Engineer: How does an antibody grip a patch where positive and negative charges crowd together, with little greasy surface between them? The target is an aromatic-ring-hydroxylating dioxygenase alpha subunit C-terminal domain-containing protein from Rhodobacterales.

Its sequence is: MLVNSDALFPYPIEPGTRIVPEVTMRFPYRWWLNSELRLTADPEVRAAAFDLICISQDEDPPGTLPTNEEMLARMSGFTLDEWLRLMRRDPSPLHGWELANCGARGIRHYHPVCLRIAQEALSGDATP

The starting Fv is: VH: QVQLQQWGAGLLKPSETLSLTCGVYGEFFKGFTWSWVRQPPGKRLEWIGEINRSGWTLYHPSLKSRVTISLDMSKNQFSLNLTSVTAADTAVYFCARRDASGDYWSGPWGQGTLVTVSS VL: DIQMTQSPSFVSASVGDRVTITCRASQGKDNELAWYQQKPGKAPKLVIYAADKLESGVPSRFSGSGSGTEFTLTISSLQPEDFATYYCQHDYVYTSFGQGTKLEIK

Structure prediction before any mutation:
């Protein structure tokens, strides 16, 4: 992946920010049900993608994922080889994810929907 | 019907960067990945890597530190850059399309470009 | 990384002969094994995919078989246009090609 960090979207949630454990995710189910990924991806890819949406909310910053493939594999419960085979599919588990400059955390994947979910959780809009 | 046509410089000196471009003509990108494969003279085919429509790349581990594959959807093109070439990089280079749901290259392939790294 | 070993490296045969080429994988991950035909100066052409499935437009004299670590390509009645080098290919995470079998027609 060819990337110039200065040209990347500056991620708006600062490093070190955490969503408190008591907050639940407000999942935009209509977006999910109508997404290309949900409608067309292989079932295993679709399952991995959903897990990654959830996992991202516990990341630093919330709504992001690392770029390292070994870390992504471990986070999603796959061996590296299994993860890479999923990533070779279209759609892949990271369909819709882009790169962002996350400041001190470096370059990370973000998803606009995961960012919105995280922002709602941080503003107190999402309550248990 | 999809066709691949490739272009780029075929004669390089050691330490230069190999740069090839593959143009995709016809319907493309969705449901496929785009690969570079090379063949040193008289030797086996060697897969270099591939890129999907989101820009995700996978490279052969032996080349990962020197290779970059890029996609330009606005021009319907993808490219190969291989840095710090040596005589071992002399080969015919092909671009090829792979069905993202399968594990084979049914075609089309580019016409091939001989790249020679001279002393 | 899965390594592919072909045998024989070279075959000299007559029109009408049956020719069998063998490919051995270092590990048996799945049956995603393909066979390609390559003529001098040309890109490879897919002949067999998924170990035993004939690609569209390929003559029925070509067949593939095998599973696990052992795979074969058979040409049941060799024709003059079958002169080429044949490669097996396994695609798991990283694609691996066999070293090739050169088939000459006499």
């Amino acid at each position: 992946m060819l990337v110039n960090s200065d040209a990347l979207f500056p991620y708006p949630i600062e490093p070190g920010t955490r969503i408190v454990p008591e907050v639940t995710m407000r999942f935009p189910y209509r977006w999910w049900l109508n997404s290309e990924l949900r409608l067309t991806a292989d079932p295993e890819v679709r399952a991995a993608a959903f897990d990654l949406i959830c996992i991202s909310q516990d990341e630093d910053p919330p709504g992001t994922l690392p770029t390292n493939e070994e870390m992504l594999a471990r986070m999603s419960g796959f061996t590296l080889d299994e993860w890479l085979r999923l990533m070779r599919r279209d759609p892949s588990p990271l369909h819709g994810w882009e790169l962002a400059n996350c400041g001190a955390r470096g370059i990370r994947h973000y998803h606009p929907v995961c960012l919105r979910i995280a922002q709602e959780a941080l503003s107190g809009d999402a309550t248990p | 019907q999809v066709q691949l046509q490739q272009w780029g410089a075929g004669l390089l000196k050691p330490s230069e960067t190999l740069s090839l471009t593959c143009g995709v003509y016809g319907e493309f990108f969705k449901g496929f990945t785009w690969s570079w494969v090379r063949q040193p003279p008289g030797k086996r085919l060697e897969w270099i890597g591939e890129i999907n429509r989101s820009g995700w790349t996978l490279y052969h581990p032996s080349l990962k530190s020197r290779v970059t594959i890029s996609l330009d959807m606005s021009k319907n093109q993808f490219s190969l850059n291989l840095t710090s070439v040596t005589a071992a990089d002399t080969a015919v280079y092909f671009c090829a399309r792979r069905d993202a749901s399968g594990d084979y290259w049914s075609g089309p392939w580019g016409q091939g470009t001989l790249v020679t790294v001279s002393s | 990384d899965i390594q592919m070993t072909q045998s024989p490296s070279f075959v000299s045969a007559s029109v009408g002969d049956r020719v069998t080429i063998t490919c051995r994988a270092s590990q048996g991950k799945d049956n995603e094994l393909a066979w390609y035909q390559q003529k001098p100066g040309k890109a490879p052409k897919l002949v067999i995919y998924a170990a035993d499935k004939l690609e569209s437009g390929v003559p029925s004299r070509f067949s593939g078989s095998g599973s696990g670590t052992e795979f074969t390509l058979t040409i049941s009645s060799l024709q003059p246009e079958d002169f080429a080098t044949y490669y097996c290919q396994h695609d798991y995470v990283y694609t691996s090609f066999g070293q090739g079998t050169k088939l000459e027609i006499k």

Analyst: All structures and outcomes here come from computation, and no affinity has been measured. Numbering is sequential along each chain; HC and LC mark the antibody's heavy and light chains, and unmarked residues are the target's. A target helix presents Asp81, Leu84, Arg85, Met87 and Arg88, followed by a loop bearing Arg89 and Asp90. The starting design, our first baseline, meets this stretch with loops from both chains.

Engineer: What comes of changing LC valine 93 to asparagine?

Analyst: It is predicted to impair binding, so valine stays. In CDR-L3, valine rests against Asp81 and Leu84. Asparagine hydrogen-bonds to Asp81 and touches Leu80 but leaves Leu84, while HC contacts with Arg88 and Arg89 are lost. Polar bonds apparently cannot replace the nonpolar fit.

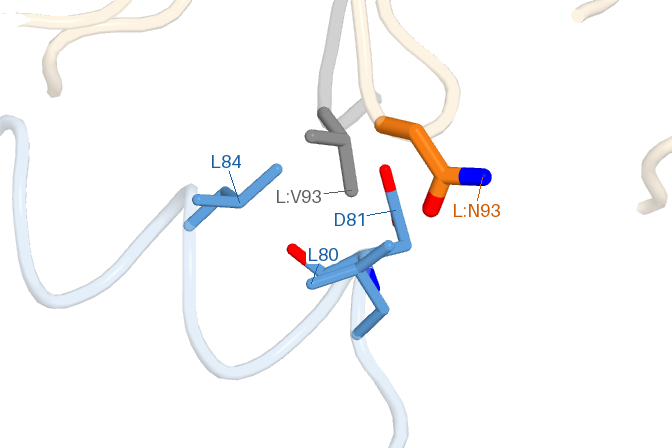
LC valine 93 to asparagine near Leu80, Asp81 and Leu84, with the old binder overlaid on the new pose, the old side chain gray, the new orange and target residues blue. Here and below, any dashes link polar atoms that lie close in one sampled model; the text counts only contacts that most of the models share.

Engineer: And HC serine 101 to asparagine?

Analyst: This substitution is predicted to improve binding and enters the baseline. The CDR-H3 serine has no lasting contact, whereas asparagine hydrogen-bonds to the Asp90 backbone. The longer reach of its amide plausibly outweighs the losses, which include HC Arg53's salt bridge with Glu36.

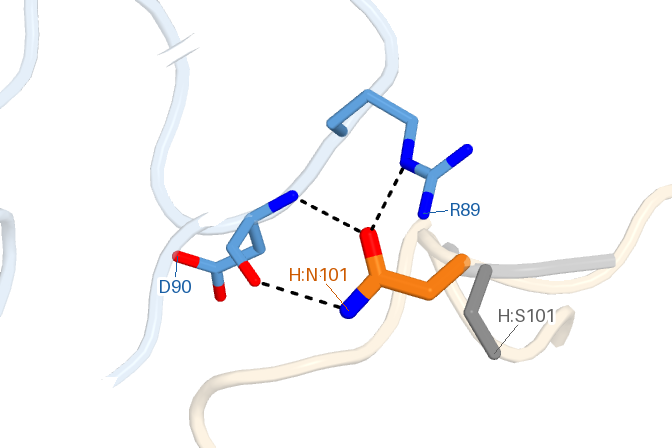
HC serine 101 to asparagine, beside Arg89 and Asp90.

Engineer: How does HC arginine 98 to tyrosine fare?

Analyst: Tyrosine is predicted to be helpful and is carried forward. The CDR-H3 arginine puts a positive charge near Arg88; tyrosine lies against that residue instead. Aromatic rings suit arginine, so repulsion probably gives way to attraction. LC Thr95 also gains a hydrogen bond to Arg88, and HC Arg53 recovers Glu36.

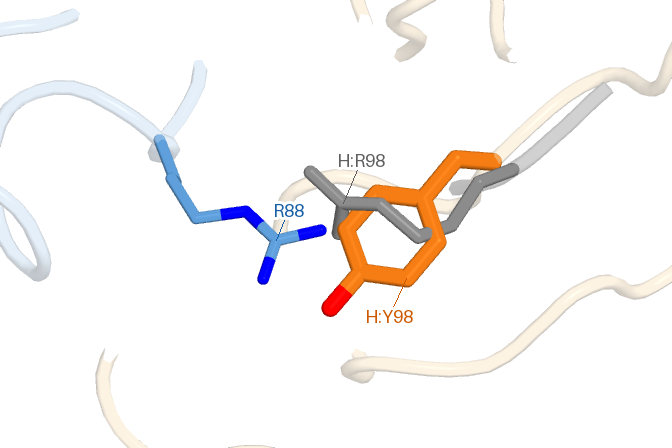
HC arginine 98 to tyrosine, with Arg88.

Engineer: What about LC aspartate 30 to glutamate?

Analyst: Predicted binding is about the same, and aspartate remains. Either acid forms a salt bridge from CDR-L1 to Arg85. The longer glutamate also leans on that arginine, without evident benefit.

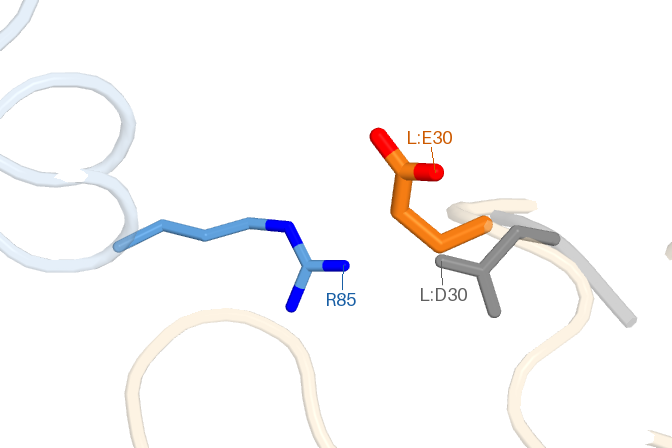
LC aspartate 30 to glutamate, next to Arg85.

Engineer: Suppose HC phenylalanine 32 goes to lysine.

Analyst: That is predicted to be harmless, leaving the baseline as it is. The CDR-H1 ring only grazes Asp90, and lysine finds no steady partner, even with that acid nearby. HC Lys30 and HC Glu50 lose some packing, at little apparent cost.

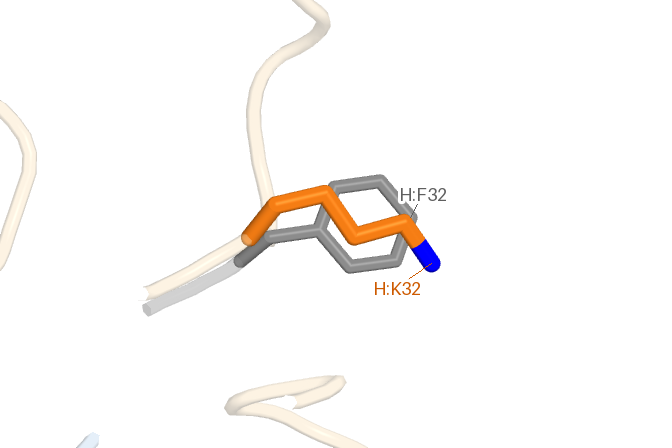
HC phenylalanine 32 to lysine, with no target residue near enough to draw.

Engineer: What does HC alanine 100 to leucine do?

Analyst: It is predicted to be harmful, and alanine is retained. This CDR-H3 alanine nestles against Arg89 and Asp90, its backbone hydrogen-bonding to Arg89. Leucine merely brushes Arg88 and Asp90, and HC Tyr98 loses Arg88. The extra bulk probably keeps the loop from seating closely.

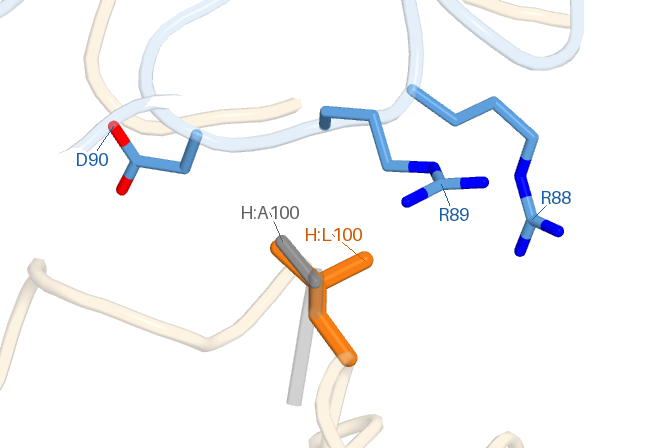
HC alanine 100 to leucine, alongside Arg88, Arg89 and Asp90.

Engineer: And the trial of LC aspartate 91 to serine?

Analyst: Serine is predicted to improve binding, so it joins the baseline. Yet this CDR-L3 position gives up a salt bridge with Arg88 for a faint touch, and HC Lys30 loses its bridge to Glu36. The contacts do not explain the gain. Possibly burying a second acid near Arg88, already paired with HC Glu50, costs more than it returns.

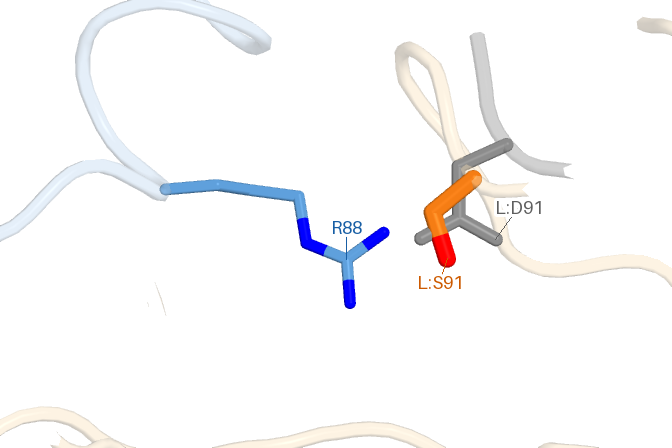
LC aspartate 91 to serine, near Arg88.

Engineer: How about LC glutamate 32 to aspartate?

Analyst: The prediction shows no real change, so glutamate stays. It has no stable contact from CDR-L1, while aspartate pairs with Arg85, and HC Lys30 regains its Glu36 bridge. With other acids already serving Arg85, another may add little.

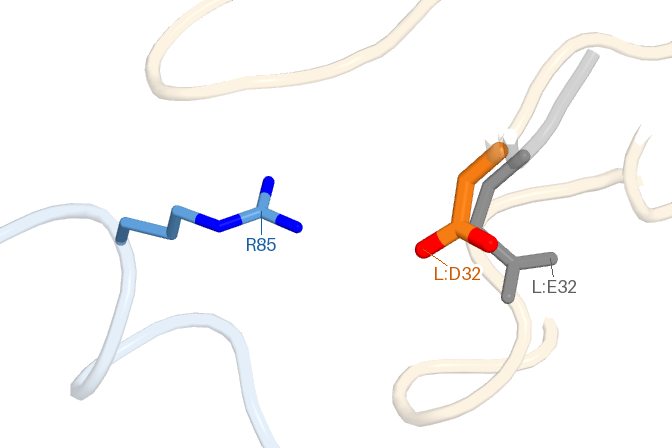
LC glutamate 32 to aspartate, with Arg85.

Engineer: What happens with HC tyrosine 98 to valine?

Analyst: Valine is predicted to impair binding severely, and tyrosine is kept. The ring's contact with Arg88 vanishes with nothing in its place. HC Trp47 also loses Arg88, and HC Gly31 its bond to Asp90. Being uncharged seems insufficient here: the side chain probably needs tyrosine's reach and flat face too.

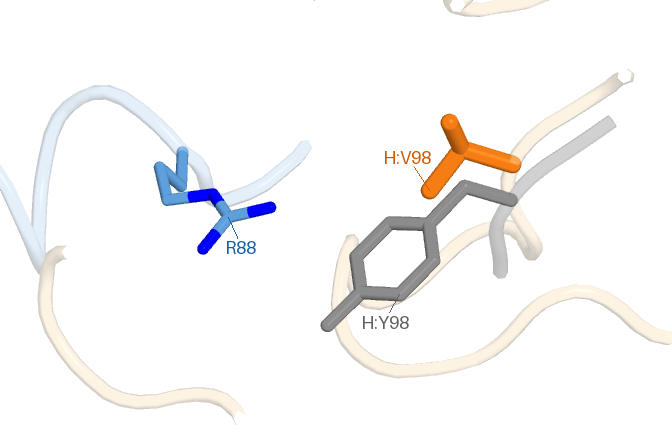
HC tyrosine 98 to valine, beside Arg88.

Engineer: And LC glutamate 55 to glutamine?

Analyst: Removing that charge is predicted to be harmless, and the baseline stands. Neither side chain makes lasting target contact from CDR-L2, which likely explains the indifference.

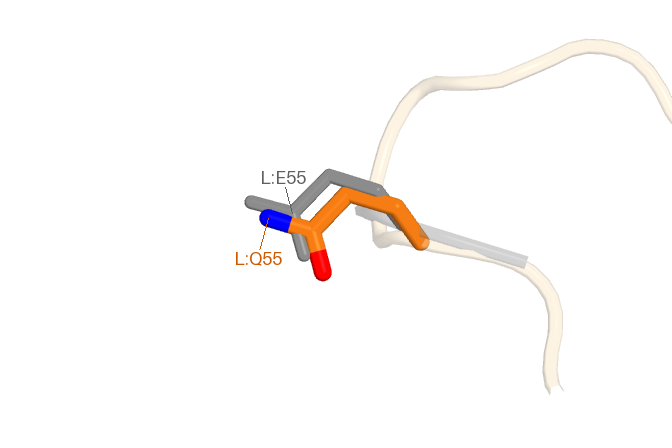
LC glutamate 55 to glutamine, with no target residue within drawing range.

Engineer: Where does LC threonine 95 to glutamine lead?

Analyst: To much the same predicted binding, so threonine remains. Its hydrogen bond from CDR-L3 to Arg88 becomes a glancing contact. HC Trp47 leaves Arg88 and HC Arg53 loses its bridges to Glu36 and Asp90, while HC Lys30 pairs with Glu36. These polar links appear able to rearrange cheaply.

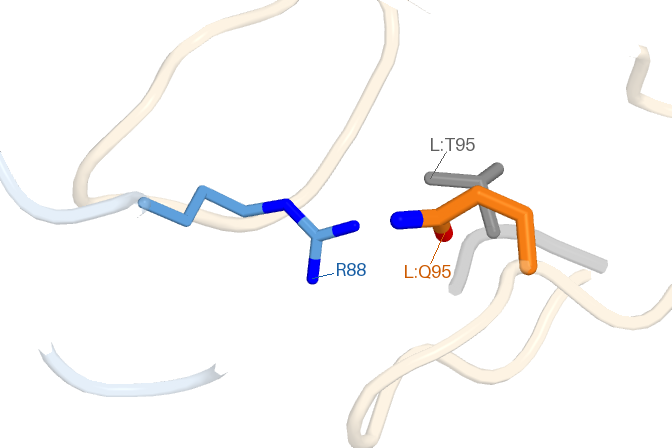
LC threonine 95 to glutamine, near Arg88.

Engineer: What of LC aspartate 30 to serine?

Analyst: It too is predicted to be harmless, and is not adopted. Serine scarcely reaches Arg85, so the salt bridge goes. Since aspartate, glutamate and serine fare alike, that bridge seems dispensable.

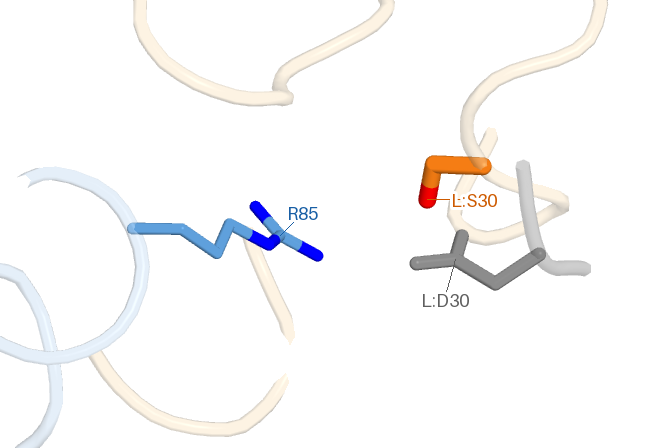
LC aspartate 30 to serine, with Arg85.

Engineer: How does HC glycine 31 to leucine turn out?

Analyst: Predicted binding hardly moves, and glycine stays. Its CDR-H1 backbone hydrogen-bonds to Asp90, which leucine only skims, and HC Ala100 loses its packing there. The contacts do not show why these losses are tolerated.

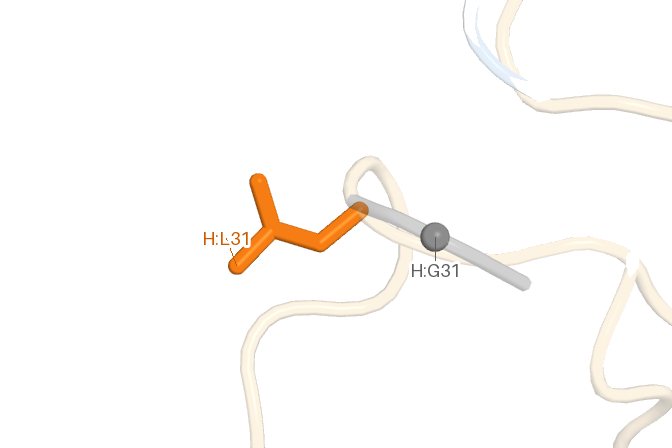
HC glycine 31 to leucine, with the old binder overlaid on the new pose and no target residue close enough to draw.

Engineer: And LC threonine 95 to leucine?

Analyst: This is predicted to be neutral, so the baseline holds. Leucine trades the hydrogen bond to Arg88 for nonpolar contact with it. The HC contacts shift as with glutamine, and LC Tyr92 gains links to Asp81 and Arg88. The position seems to accept polar and greasy side chains alike.

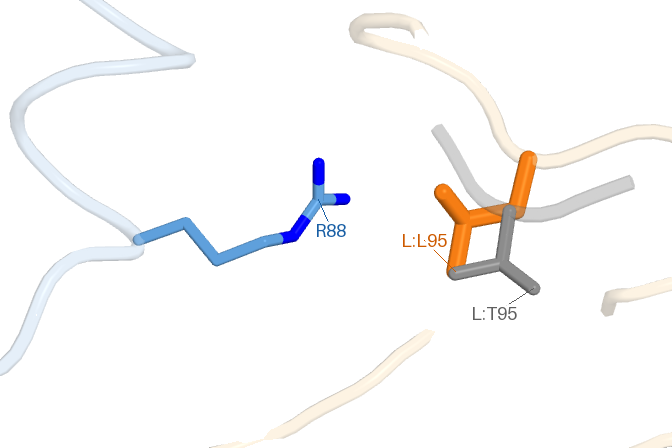
LC threonine 95 to leucine, against Arg88.

Engineer: What follows from HC aspartate 103 to serine?

Analyst: The substitution is predicted to be harmless, but is not carried forward. The CDR-H3 aspartate bridges Arg85 and Arg89, whereas serine just grazes Arg89; LC Asp30 loses its Arg85 bridge as well. Perhaps water competes well for these charges, making the pairs worth little.

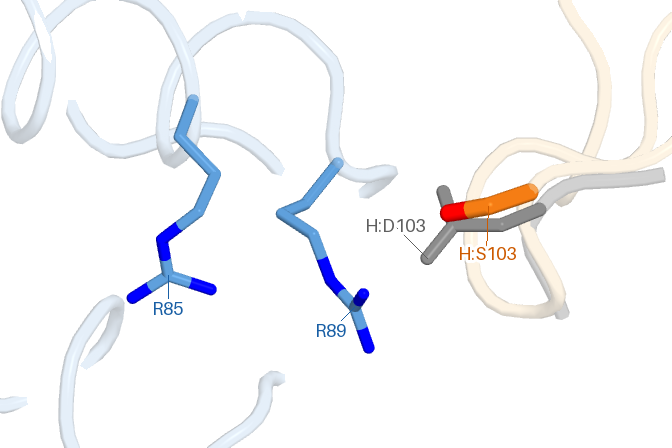
HC aspartate 103 to serine, with Arg85 and Arg89.

Engineer: What about HC phenylalanine 29 to tyrosine?

Analyst: No appreciable change in binding is predicted, and phenylalanine remains. Neither ring steadily engages the target from CDR-H1, so the added hydroxyl has no partner there.

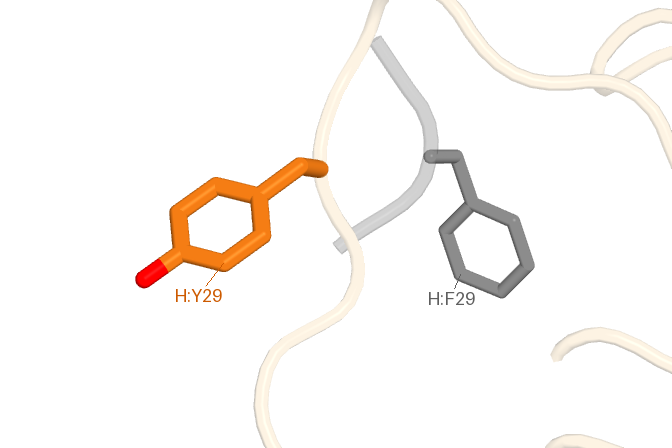
HC phenylalanine 29 to tyrosine, with the old binder overlaid on the new pose and no target residue near enough to show.

Engineer: Which design comes out best overall?

Analyst: The one combining HC serine 101 to asparagine, HC arginine 98 to tyrosine and LC aspartate 91 to serine. It is predicted to bind far better than the start, with a confidently modelled interface.

Its sequences are: VH: QVQLQQWGAGLLKPSETLSLTCGVYGEFFKGFTWSWVRQPPGKRLEWIGEINRSGWTLYHPSLKSRVTISLDMSKNQFSLNLTSVTAADTAVYFCARYDANGDYWSGPWGQGTLVTVSS VL: DIQMTQSPSFVSASVGDRVTITCRASQGKDNELAWYQQKPGKAPKLVIYAADKLESGVPSRFSGSGSGTEFTLTISSLQPEDFATYYCQHSYVYTSFGQGTKLEIK

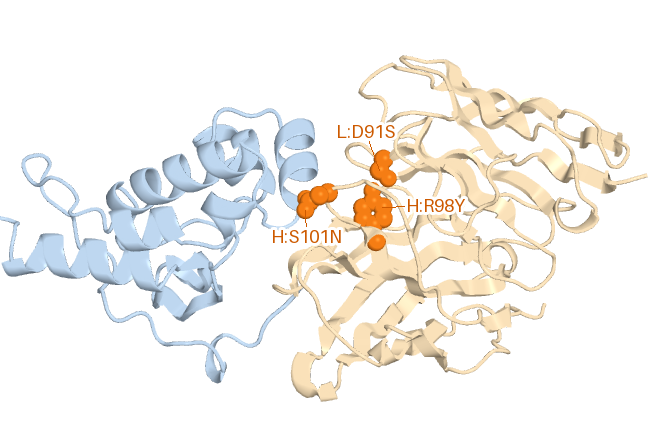
The whole final complex, with the target pale blue, the binder pale orange and side chains that differ from the start as orange spheres.

Engineer: So what does this target want from a binder?

Analyst: The predictions favor enclosing Arg88, with an aromatic ring at HC 98 and a small neutral serine at LC 91. HC Glu50 supplies the countercharge, HC Trp47 adds packing, and HC Trp56 and HC Leu58 cover both Arg88 and Leu84, though those four positions go untested. Beside Leu84, the predictions prefer nonpolar valine at LC 93. Along Arg89 and Asp90, they favor a small residue at HC 100 and an amide at HC 101 that reaches the target backbone.

They argue against positive charge or a short side chain at HC 98, bulk at HC 100, asparagine at LC 93 and aspartate at LC 91. Adding or removing salt bridges to Arg85 barely alters predicted binding, so on this highly charged site, close fit appears to matter more than pairing every charge.